The target is a bacterial PTS EIIA type-2 domain-containing protein.

Target sequence: MVEAKGGANFAPRPLGGWGMIRKAFGPKPEMTVATELIDRIDPQLMVPNLQSGDRLGAIKELVDRMHEAGWVDDSLSFLQSVLVREDLESTVVTEGVAFPHARSHAVKRLGAAVGVSRQGVRFGDQGEPVHVVCLLGAPTSNSDDYLPLLARVSQTFDDRAFQECLLECSSSEHMYRAIRAAL

Starting binder sequence: QRRRNRRQIRRLARLYKPLQRIYRRLVASGHSHHNHRILRFIRFMLRAVRERMVELEEEEEEEERRERRRRR

The two are predicted to dock like this:
């Protein structure tokens, strides 16, 4: 549980759109703590310099990183699940950011791998390059938690200043600290 | 197993409807330009919730086929 700092006694505002979303997807005090979200990222899953300029290559780099870190045991199976899902509906919903994701038997731990490309990745058929790719993998045995993770990372990464911060990160550790602080 | 999947589908449907209402309210307000970021997010989440519901429905159909094969 993250405790709010501040003793000001203000009448609460009516919930705006973001407030309603946070209430619907936020952790419950008795069931979820901030530590659980932090456990979904790891420095090994951060790639500050994606090499590929296209969707397949960028996702493959991230899948391979998850495999090397022990989060995925069958990288080809997971890669195919992610690509099939992306072909059905694009996950480029924020300018410059994509959120490829899949639930797969090949995934051992729910988590997110994040890659940055300063040159950009052609992620869709249309238009602008993607500079931040956030790949989520969820096991088939525990899928209840991936929607809150997806909502939280989407909200966090839909912030131009934060995207620029990630573009300036030079190491996996720097990326991890920035993302950890923002979640 | 079927009971767990049905509970999850019901939970997801209860989440989907409020998101749709939020979306429609923000569009109807006439402030779509000021709200474009949150509207993109809601569309993205509606897709993600729908995808999850479809996955659960497919799992339920596969389990029914497996049970029918065992009973034959």
């Amino acid at each position: 549980m993250v405790e709010a700092k501040g003793g000001a006694n203000f009448a609460p505002r009516p919930l705006g759109g973001w407030g309603m979303i946070r209430k619907a997807f936020g952790p419950k005090p008795e069931m979820t703590v901030a530590t659980e979200l932090i456990d979904r990222i790891d420095p090994q899953l951060m790639v500050p310099n994606l090499q590929s300029g296209d969707r397949l290559g960028a996702i493959k780099e991230l899948v391979d990183r998850m495999h090397e870190a022990g989060w995925v045991d069958d990288s080809l199976s997971f890669l195919q699940s992610v690509l099939v899902r992306e072909d059905l509906e694009s996950t480029v919903v924020t300018e410059g950011v994509a959120f490829p994701h899949a639930r797969s038997h090949a995934v051992k731990r729910l988590g997110a791998a994040v890659g940055v490309s300063r040159q950009g990745v052609r992620f869709g058929d249309q238009g602008e390059p993607v500079h931040v790719v956030c790949l989520l993998g969820a096991p088939t045995s525990n899928s209840d938690d991936y929607l809150p993770l997806l909502a939280r990372v989407s909200q966090t990464f839909d912030d131009r200043a934060f995207q620029e911060c990630l573009l300036e990160c030079s190491s996996s550790e720097h990326m991890y600290r920035a993302i950890r602080a923002a979640l | 197993q079927r009971r767990r999947n049905r509970r999850q589908i019901r939970r997801l449907a209860r989440l989907y409807k409020p998101l749709q209402r939020i979306y429609r309210r923000l569009v109807a307000s006439g402030h779509s330009h000021h709200n474009h970021r949150i509207l993109r997010f809601i569309r993205f989440m509606l897709r993600a919730v729908r995808e999850r519901m479809v996955e659960l429905e497919e799992e339920e159909e596969e389990e029914e086929r497996r049970e029918r094969r065992r009973r034959r």

All structures and binding changes described here are computed predictions rather than measurements.

The first candidate carries three mutations: R to K at position 25 in the binder's first helix, and F to A at position 41 and R to H at position 50 in its second. The starting binder has no reliable placement on the target, so the old residues have no known partners. Honestly, the triple mutant looks like a wash in the prediction. Binder A41 rests against target W18, while K25 and H50 find no consistent partner. The starting design remains the parent sequence, the one on which new mutations are made.

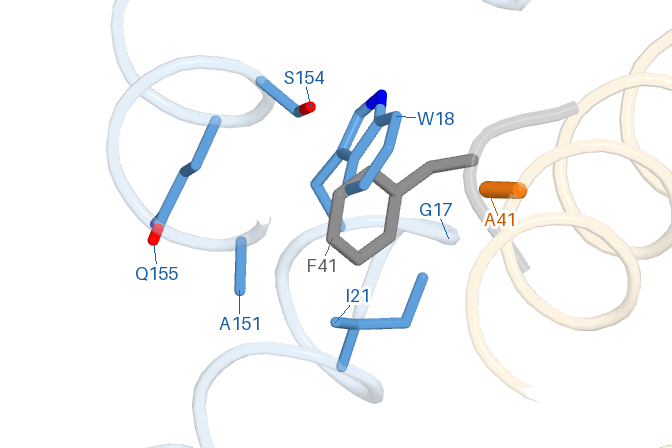
F to A at position 41 near target W18, I21 and A151, with the old side chain in gray, the new one in orange and target residues in blue. Only one of the repeated predictions is pictured each time, with dashes for its possible hydrogen bonds; the text counts only contacts that most of the models share.

The next candidate combines R to A at position 25 with F to M at position 44 and E to N at position 59, the latter two in the second helix. None of the old residues has a defined contact. Placed together in the parent sequence, these mutations leave predicted binding where it was, and they are not kept. The binder's position stays uncertain, and the separate effects of the three cannot be told apart.

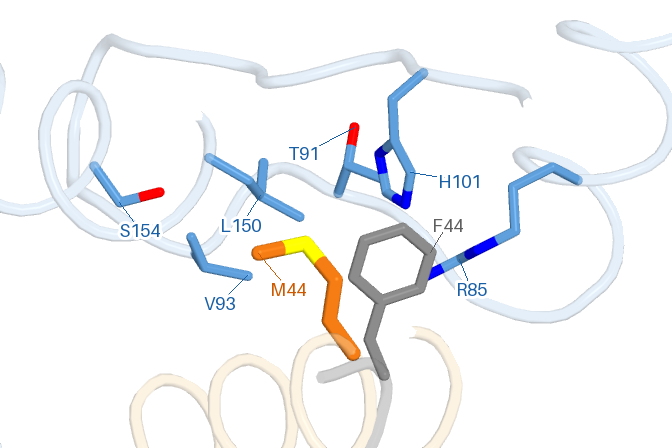
F to M at position 44 near target T91, V93, H101 and L150, with the old binder laid onto the new pose.

L to Q at position 15 puts a polar amide in the first helix, replacing a leucine with no established partner. No effect on affinity is expected. Binder Q15 lies against target F25, but this contact brings no evident advantage, and the leucine stays.

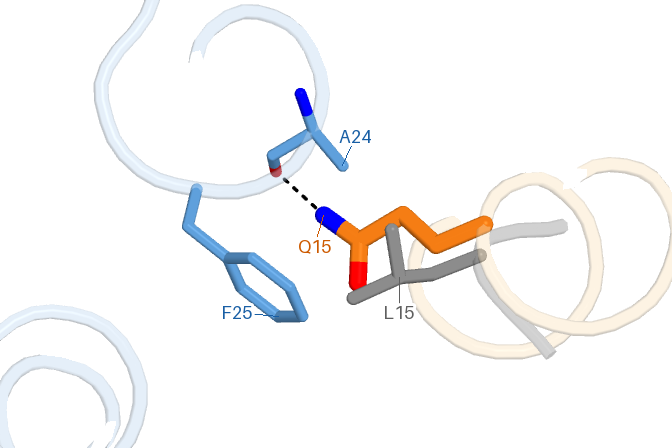
L to Q at position 15, beside target A24 and F25.

R to Y at position 37 exchanges a charge on the second helix for an aromatic ring. The arginine's contacts are unknown at this stage. The modelled mutant looks no better and no worse than the parent sequence. It too fails to settle on the target and is set aside.

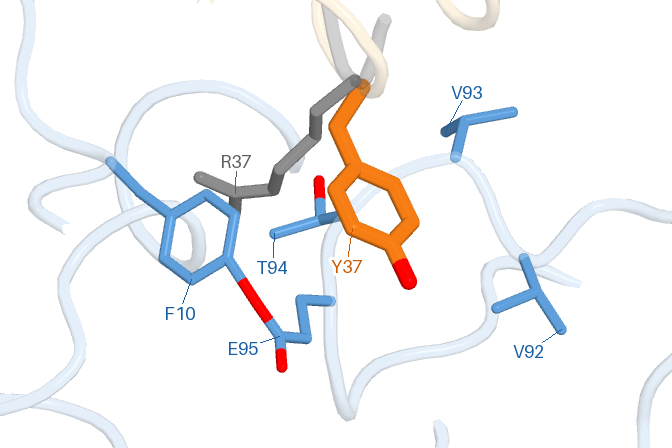
R to Y at position 37 near target V93, T94 and E95, with the old binder laid onto the new pose.

F to N at position 44 replaces a large hydrophobic side chain, still without assigned contacts, with a small polar one. In the parent sequence it shifts predicted binding unfavorably and is dropped. There is no dependable structure to explain why, although the loss of nonpolar surface is a plausible cause.

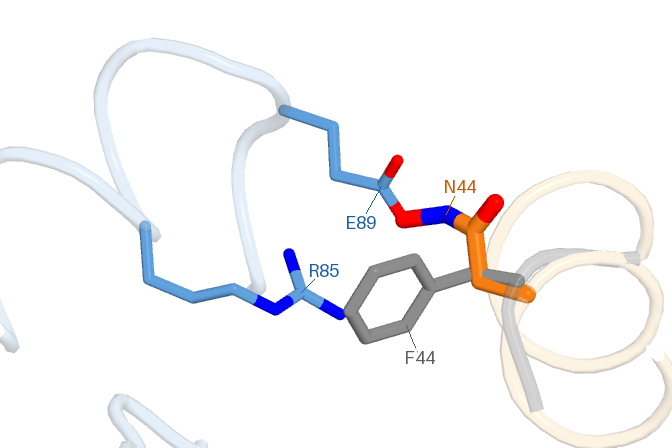
F to N at position 44 near target R85 and E89, with the old binder laid onto the new pose.

R to H at position 37 substitutes a shorter, mostly neutral ring for the same unplaced arginine. The expected effect on affinity is negligible. The binding geometry remains unresolved, and the parent sequence keeps R37.

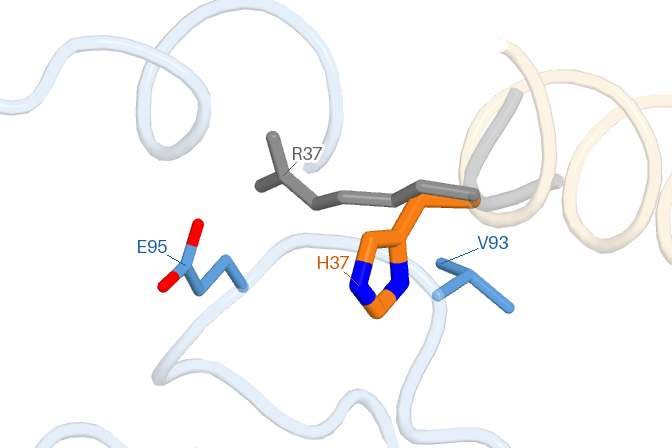
R to H at position 37 near target V93 and E95, with the old binder laid onto the new pose.

Three mutations then fall along the second helix: F to G at position 41, M to F at position 45 and A to G at position 48. None of the original residues can be paired with the target. This mutant looks like a step backward in the prediction and is discarded. It offers no trustworthy contacts either. Glycine tends to destabilize helices, which may contribute, but no one mutation can be blamed.

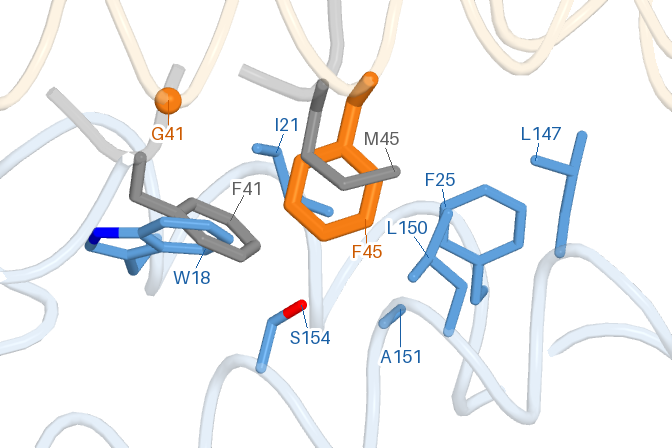
M to F at position 45 and F to G at position 41, with target W18, I21, L147 and L150.

F to M at position 44 now appears alone, again replacing a phenylalanine with no defined partners. Placed in the parent sequence, it shifts predicted binding favorably. The binder takes up a definite position, with M44 nestled among target T91 and V93 in a loop, H101 on a strand and L150 on a helix. A flexible, unbranched, hydrophobic side chain probably fits this pocket better than a rigid ring. The same mutation gave no gain alongside those at positions 25 and 59, which suggests that they masked its benefit. This candidate becomes the parent sequence.

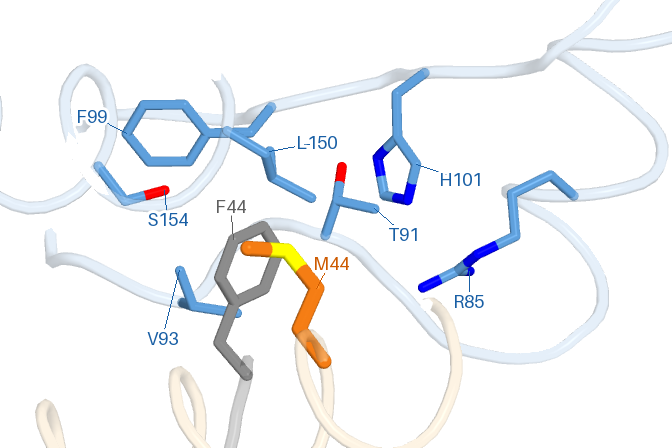
F to M at position 44, among target T91, V93, F99, H101 and L150.

M to W at position 44 puts the largest aromatic side chain where methionine touches target T91, V93, H101 and L150. The predicted effect on affinity is detrimental. The binder loses its well-defined placement, perhaps because the indole, like the original phenyl ring, is too broad and stiff for the site. M44 is retained.

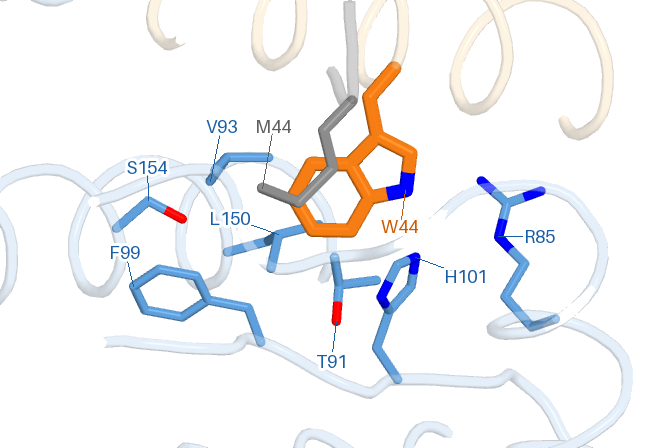
M to W at position 44, with target T91, V93, H101 and L150 around it.

M to V at position 44 offers the same pocket a short, branched side chain in place of methionine. Honestly, the modelled mutant looks like a setback, and it is not kept. Its placement is again uncertain. Valine probably cannot reach as far, and it is less suited to a helix. Taken with the other variants here, this suggests that hydrophobicity must come with the appropriate length and flexibility.

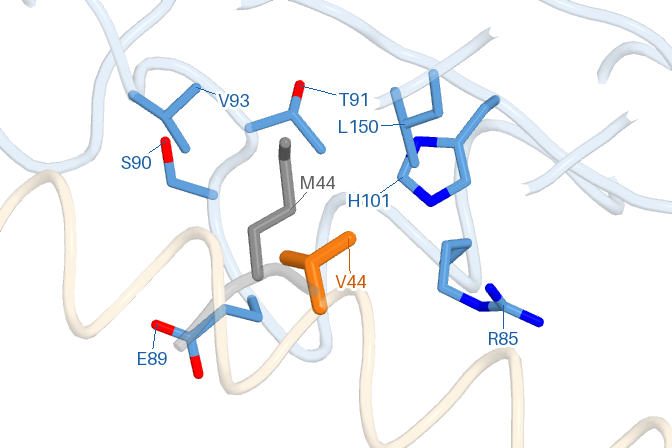
M to V at position 44, near target T91, V93, H101 and L150.

R to Y at position 40 changes a second-helix arginine that hydrogen bonds to the backbone of target V92 and leans on V93. In the parent sequence, this mutation shifts predicted binding sharply for the worse, and no reliable arrangement of the complex survives. Arginine can lay its aliphatic stem along a loop while its tip donates hydrogen bonds to backbone carbonyls, a combination that tyrosine probably cannot reproduce here. R40 stays.

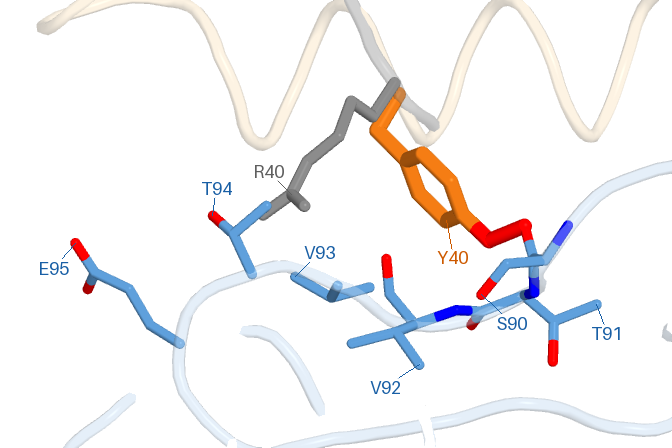
R to Y at position 40, beside target T91, V92, V93 and T94.

R to K at position 37 alters a residue that, in the current parent sequence, forms a salt bridge with target D158. No real change in affinity is expected. Binder K37 keeps the bridge and touches target T94, while binder F41 gains contact with V93. Either positive side chain appears to serve. The earlier tyrosine and histidine variants say little about this bridge, since they were made before the binder had a settled position. The arginine remains.

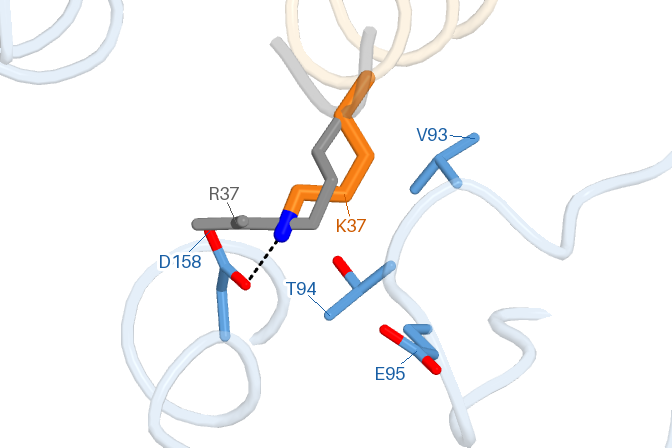
R to K at position 37, near target T94 and D158.

I to H at position 38 replaces a second-helix isoleucine that rests against target W18. The mutant looks like an improvement in the prediction. Binder H38 keeps that contact, extends it to G17 on the same target helix and forms a hydrogen bond with W18. The flat, polar ring probably suits this spot because it can both pack and hydrogen bond, whereas isoleucine can only pack. H38 enters the parent sequence.

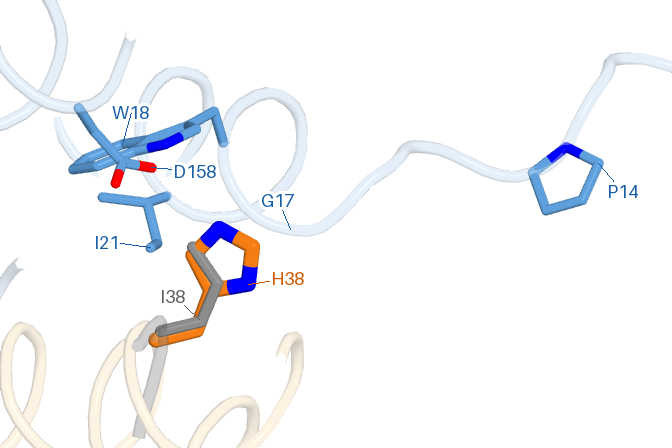
I to H at position 38, next to target G17, W18 and I21.

R to Q at position 52 concerns a second-helix arginine that lies against target R103, bringing positive charges close together. Placed in the parent sequence, it moves predicted binding in a favorable direction. Binder Q52 still touches R103, so the likely benefit is relief of repulsion without loss of packing. The first helix also gains contacts, binder R4 with target N142 and binder L26 with target M20, and these may contribute. The mutation is carried forward.

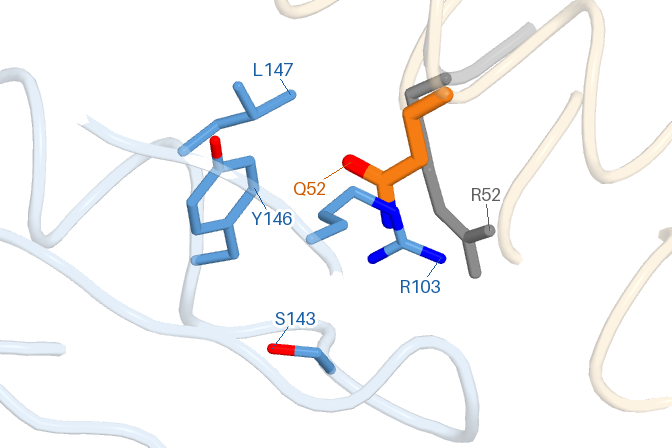
R to Q at position 52, with target R103, S143 and Y146.

E to D at position 51 shortens an acidic residue on the second helix that only grazes target R85 and L88. The effect on affinity is predicted to be negligible. Binder D51 has no lasting contact, and binder R4 parts from target N142. These contacts seem to contribute little, and the parent sequence keeps E51.

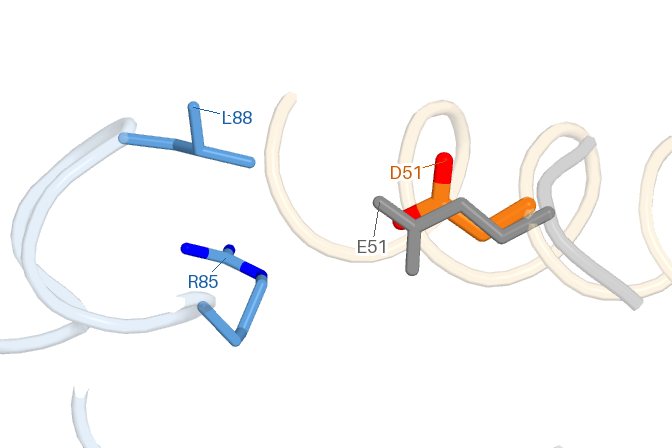
E to D at position 51, near target R85 and L88.

V to A at position 49 trims a second-helix side chain that packs against target L147. The modelled mutant looks like a wash. Binder A49 only brushes L147, but L12 from the binder's first helix now reaches it, possibly making up the difference. The mutation is not adopted here.

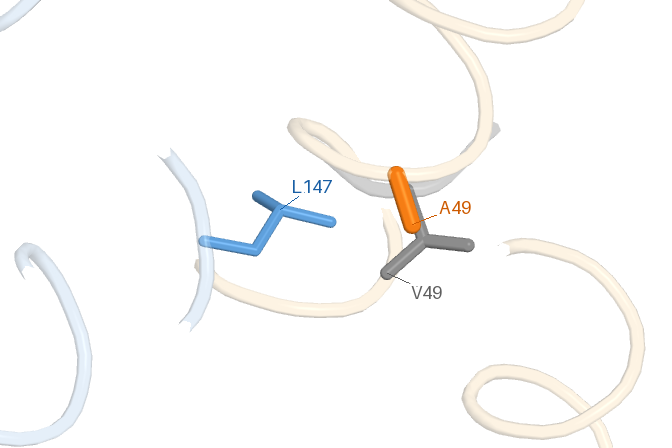
V to A at position 49, beside target L147.

R to E at position 47 reverses a charge on the second helix. The arginine forms a salt bridge with target E89 but also presses against the positively charged R85. In the parent sequence, the mutation leaves predicted binding about where it was. Binder E47 touches target L88 instead, and the contact between binder R4 and target N142 disappears. Losing an attraction and a repulsion together may roughly cancel out. R47 is retained.

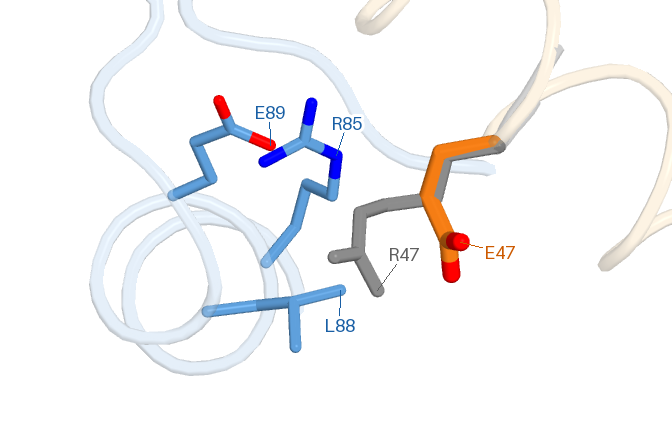
R to E at position 47, among target R85, L88 and E89.

Another candidate joins M to L at position 45, V to A at position 49 and E to D at position 55, all in the second helix. Binder M45 packs against target L147, L150 and A151, V49 touches L147, and E55 forms a salt bridge with R103. The predicted effect on affinity is beneficial. Binder L45 keeps L150 and A151 but lets go of L147, A49 just skims L147, and D55 preserves the bridge. Nearby, binder R40 gains a hydrogen bond to the backbone of target V93, while binder F41 trades target I21 and A151 for T94 and F99. The helix may thus sit more snugly against the target loop. Alanine at position 49 was neutral alone, so the gain presumably involves the other mutations or their combination, though neither is isolated. All three are kept.

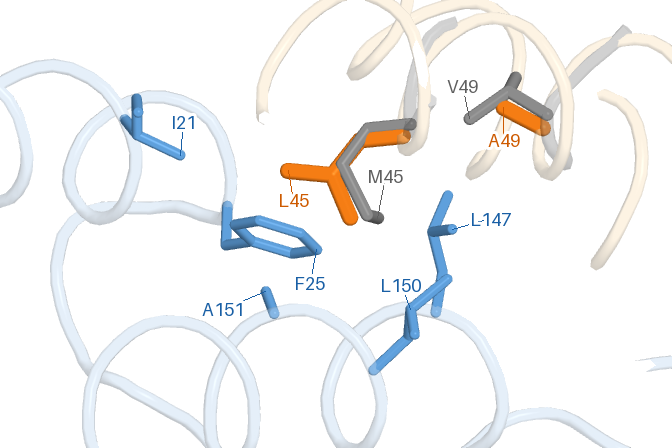
M to L at position 45 and V to A at position 49, near target L147, L150 and A151.

This candidate is the best overall. It differs from the start by H38, M44, L45, A49, Q52 and D55, is predicted to bind far better, and has a confidently modelled interface.

Final binder sequence: QRRRNRRQIRRLARLYKPLQRIYRRLVASGHSHHNHRHLRFIRMLLRAAREQMVDLEEEEEEEERRERRRRR

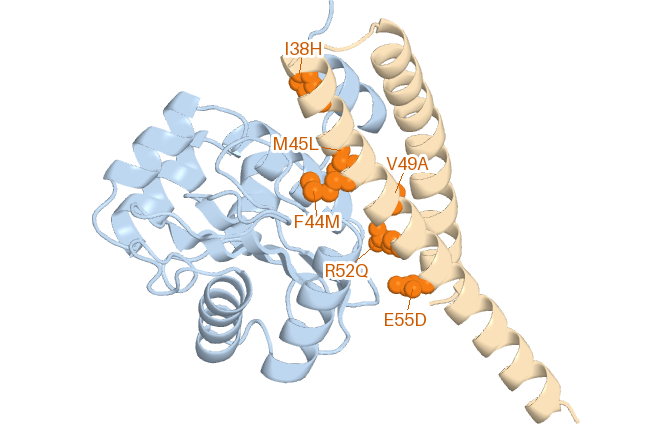
The whole final complex, with the target in pale blue, the binder in pale orange and the side chains that differ from the start as orange spheres.

For this target, the predictions favor a helix with a hydrophobic center and polar flanks. Binder position 44 does best with methionine, which sits among target T91, V93, F99, H101 and L150. Beside it, binder F41 spans target W18, V93, T94, F99, S154 and D158, binder L45 covers L150 and A151, and binder I42 meets I21. The first helix adds a nonpolar patch, with binder L15, P18, L19 and I22 against target M20, A24, F25 and L147, while binder Q8 hydrogen bonds to target S143 and D144.

On the flanks, the predictions favor arginine at position 40 to engage the backbone around target V92 and V93, and histidine at position 38 against target G17 and W18, although its hydrogen bond is not seen in the final model. Arginine or lysine at position 37 pairs with target D158, and binder R43 pairs with target E89. Near target R103, the preferred arrangement is a neutral glutamine at position 52, which also hydrogen bonds to the backbone of target S143, and an acidic residue at position 55. Positions 47, 49 and 51 tolerate the substitutions tried. The predictions weigh against aromatic, short branched or small polar side chains at position 44, a positive charge at position 52 and, most strongly, tyrosine in place of R40.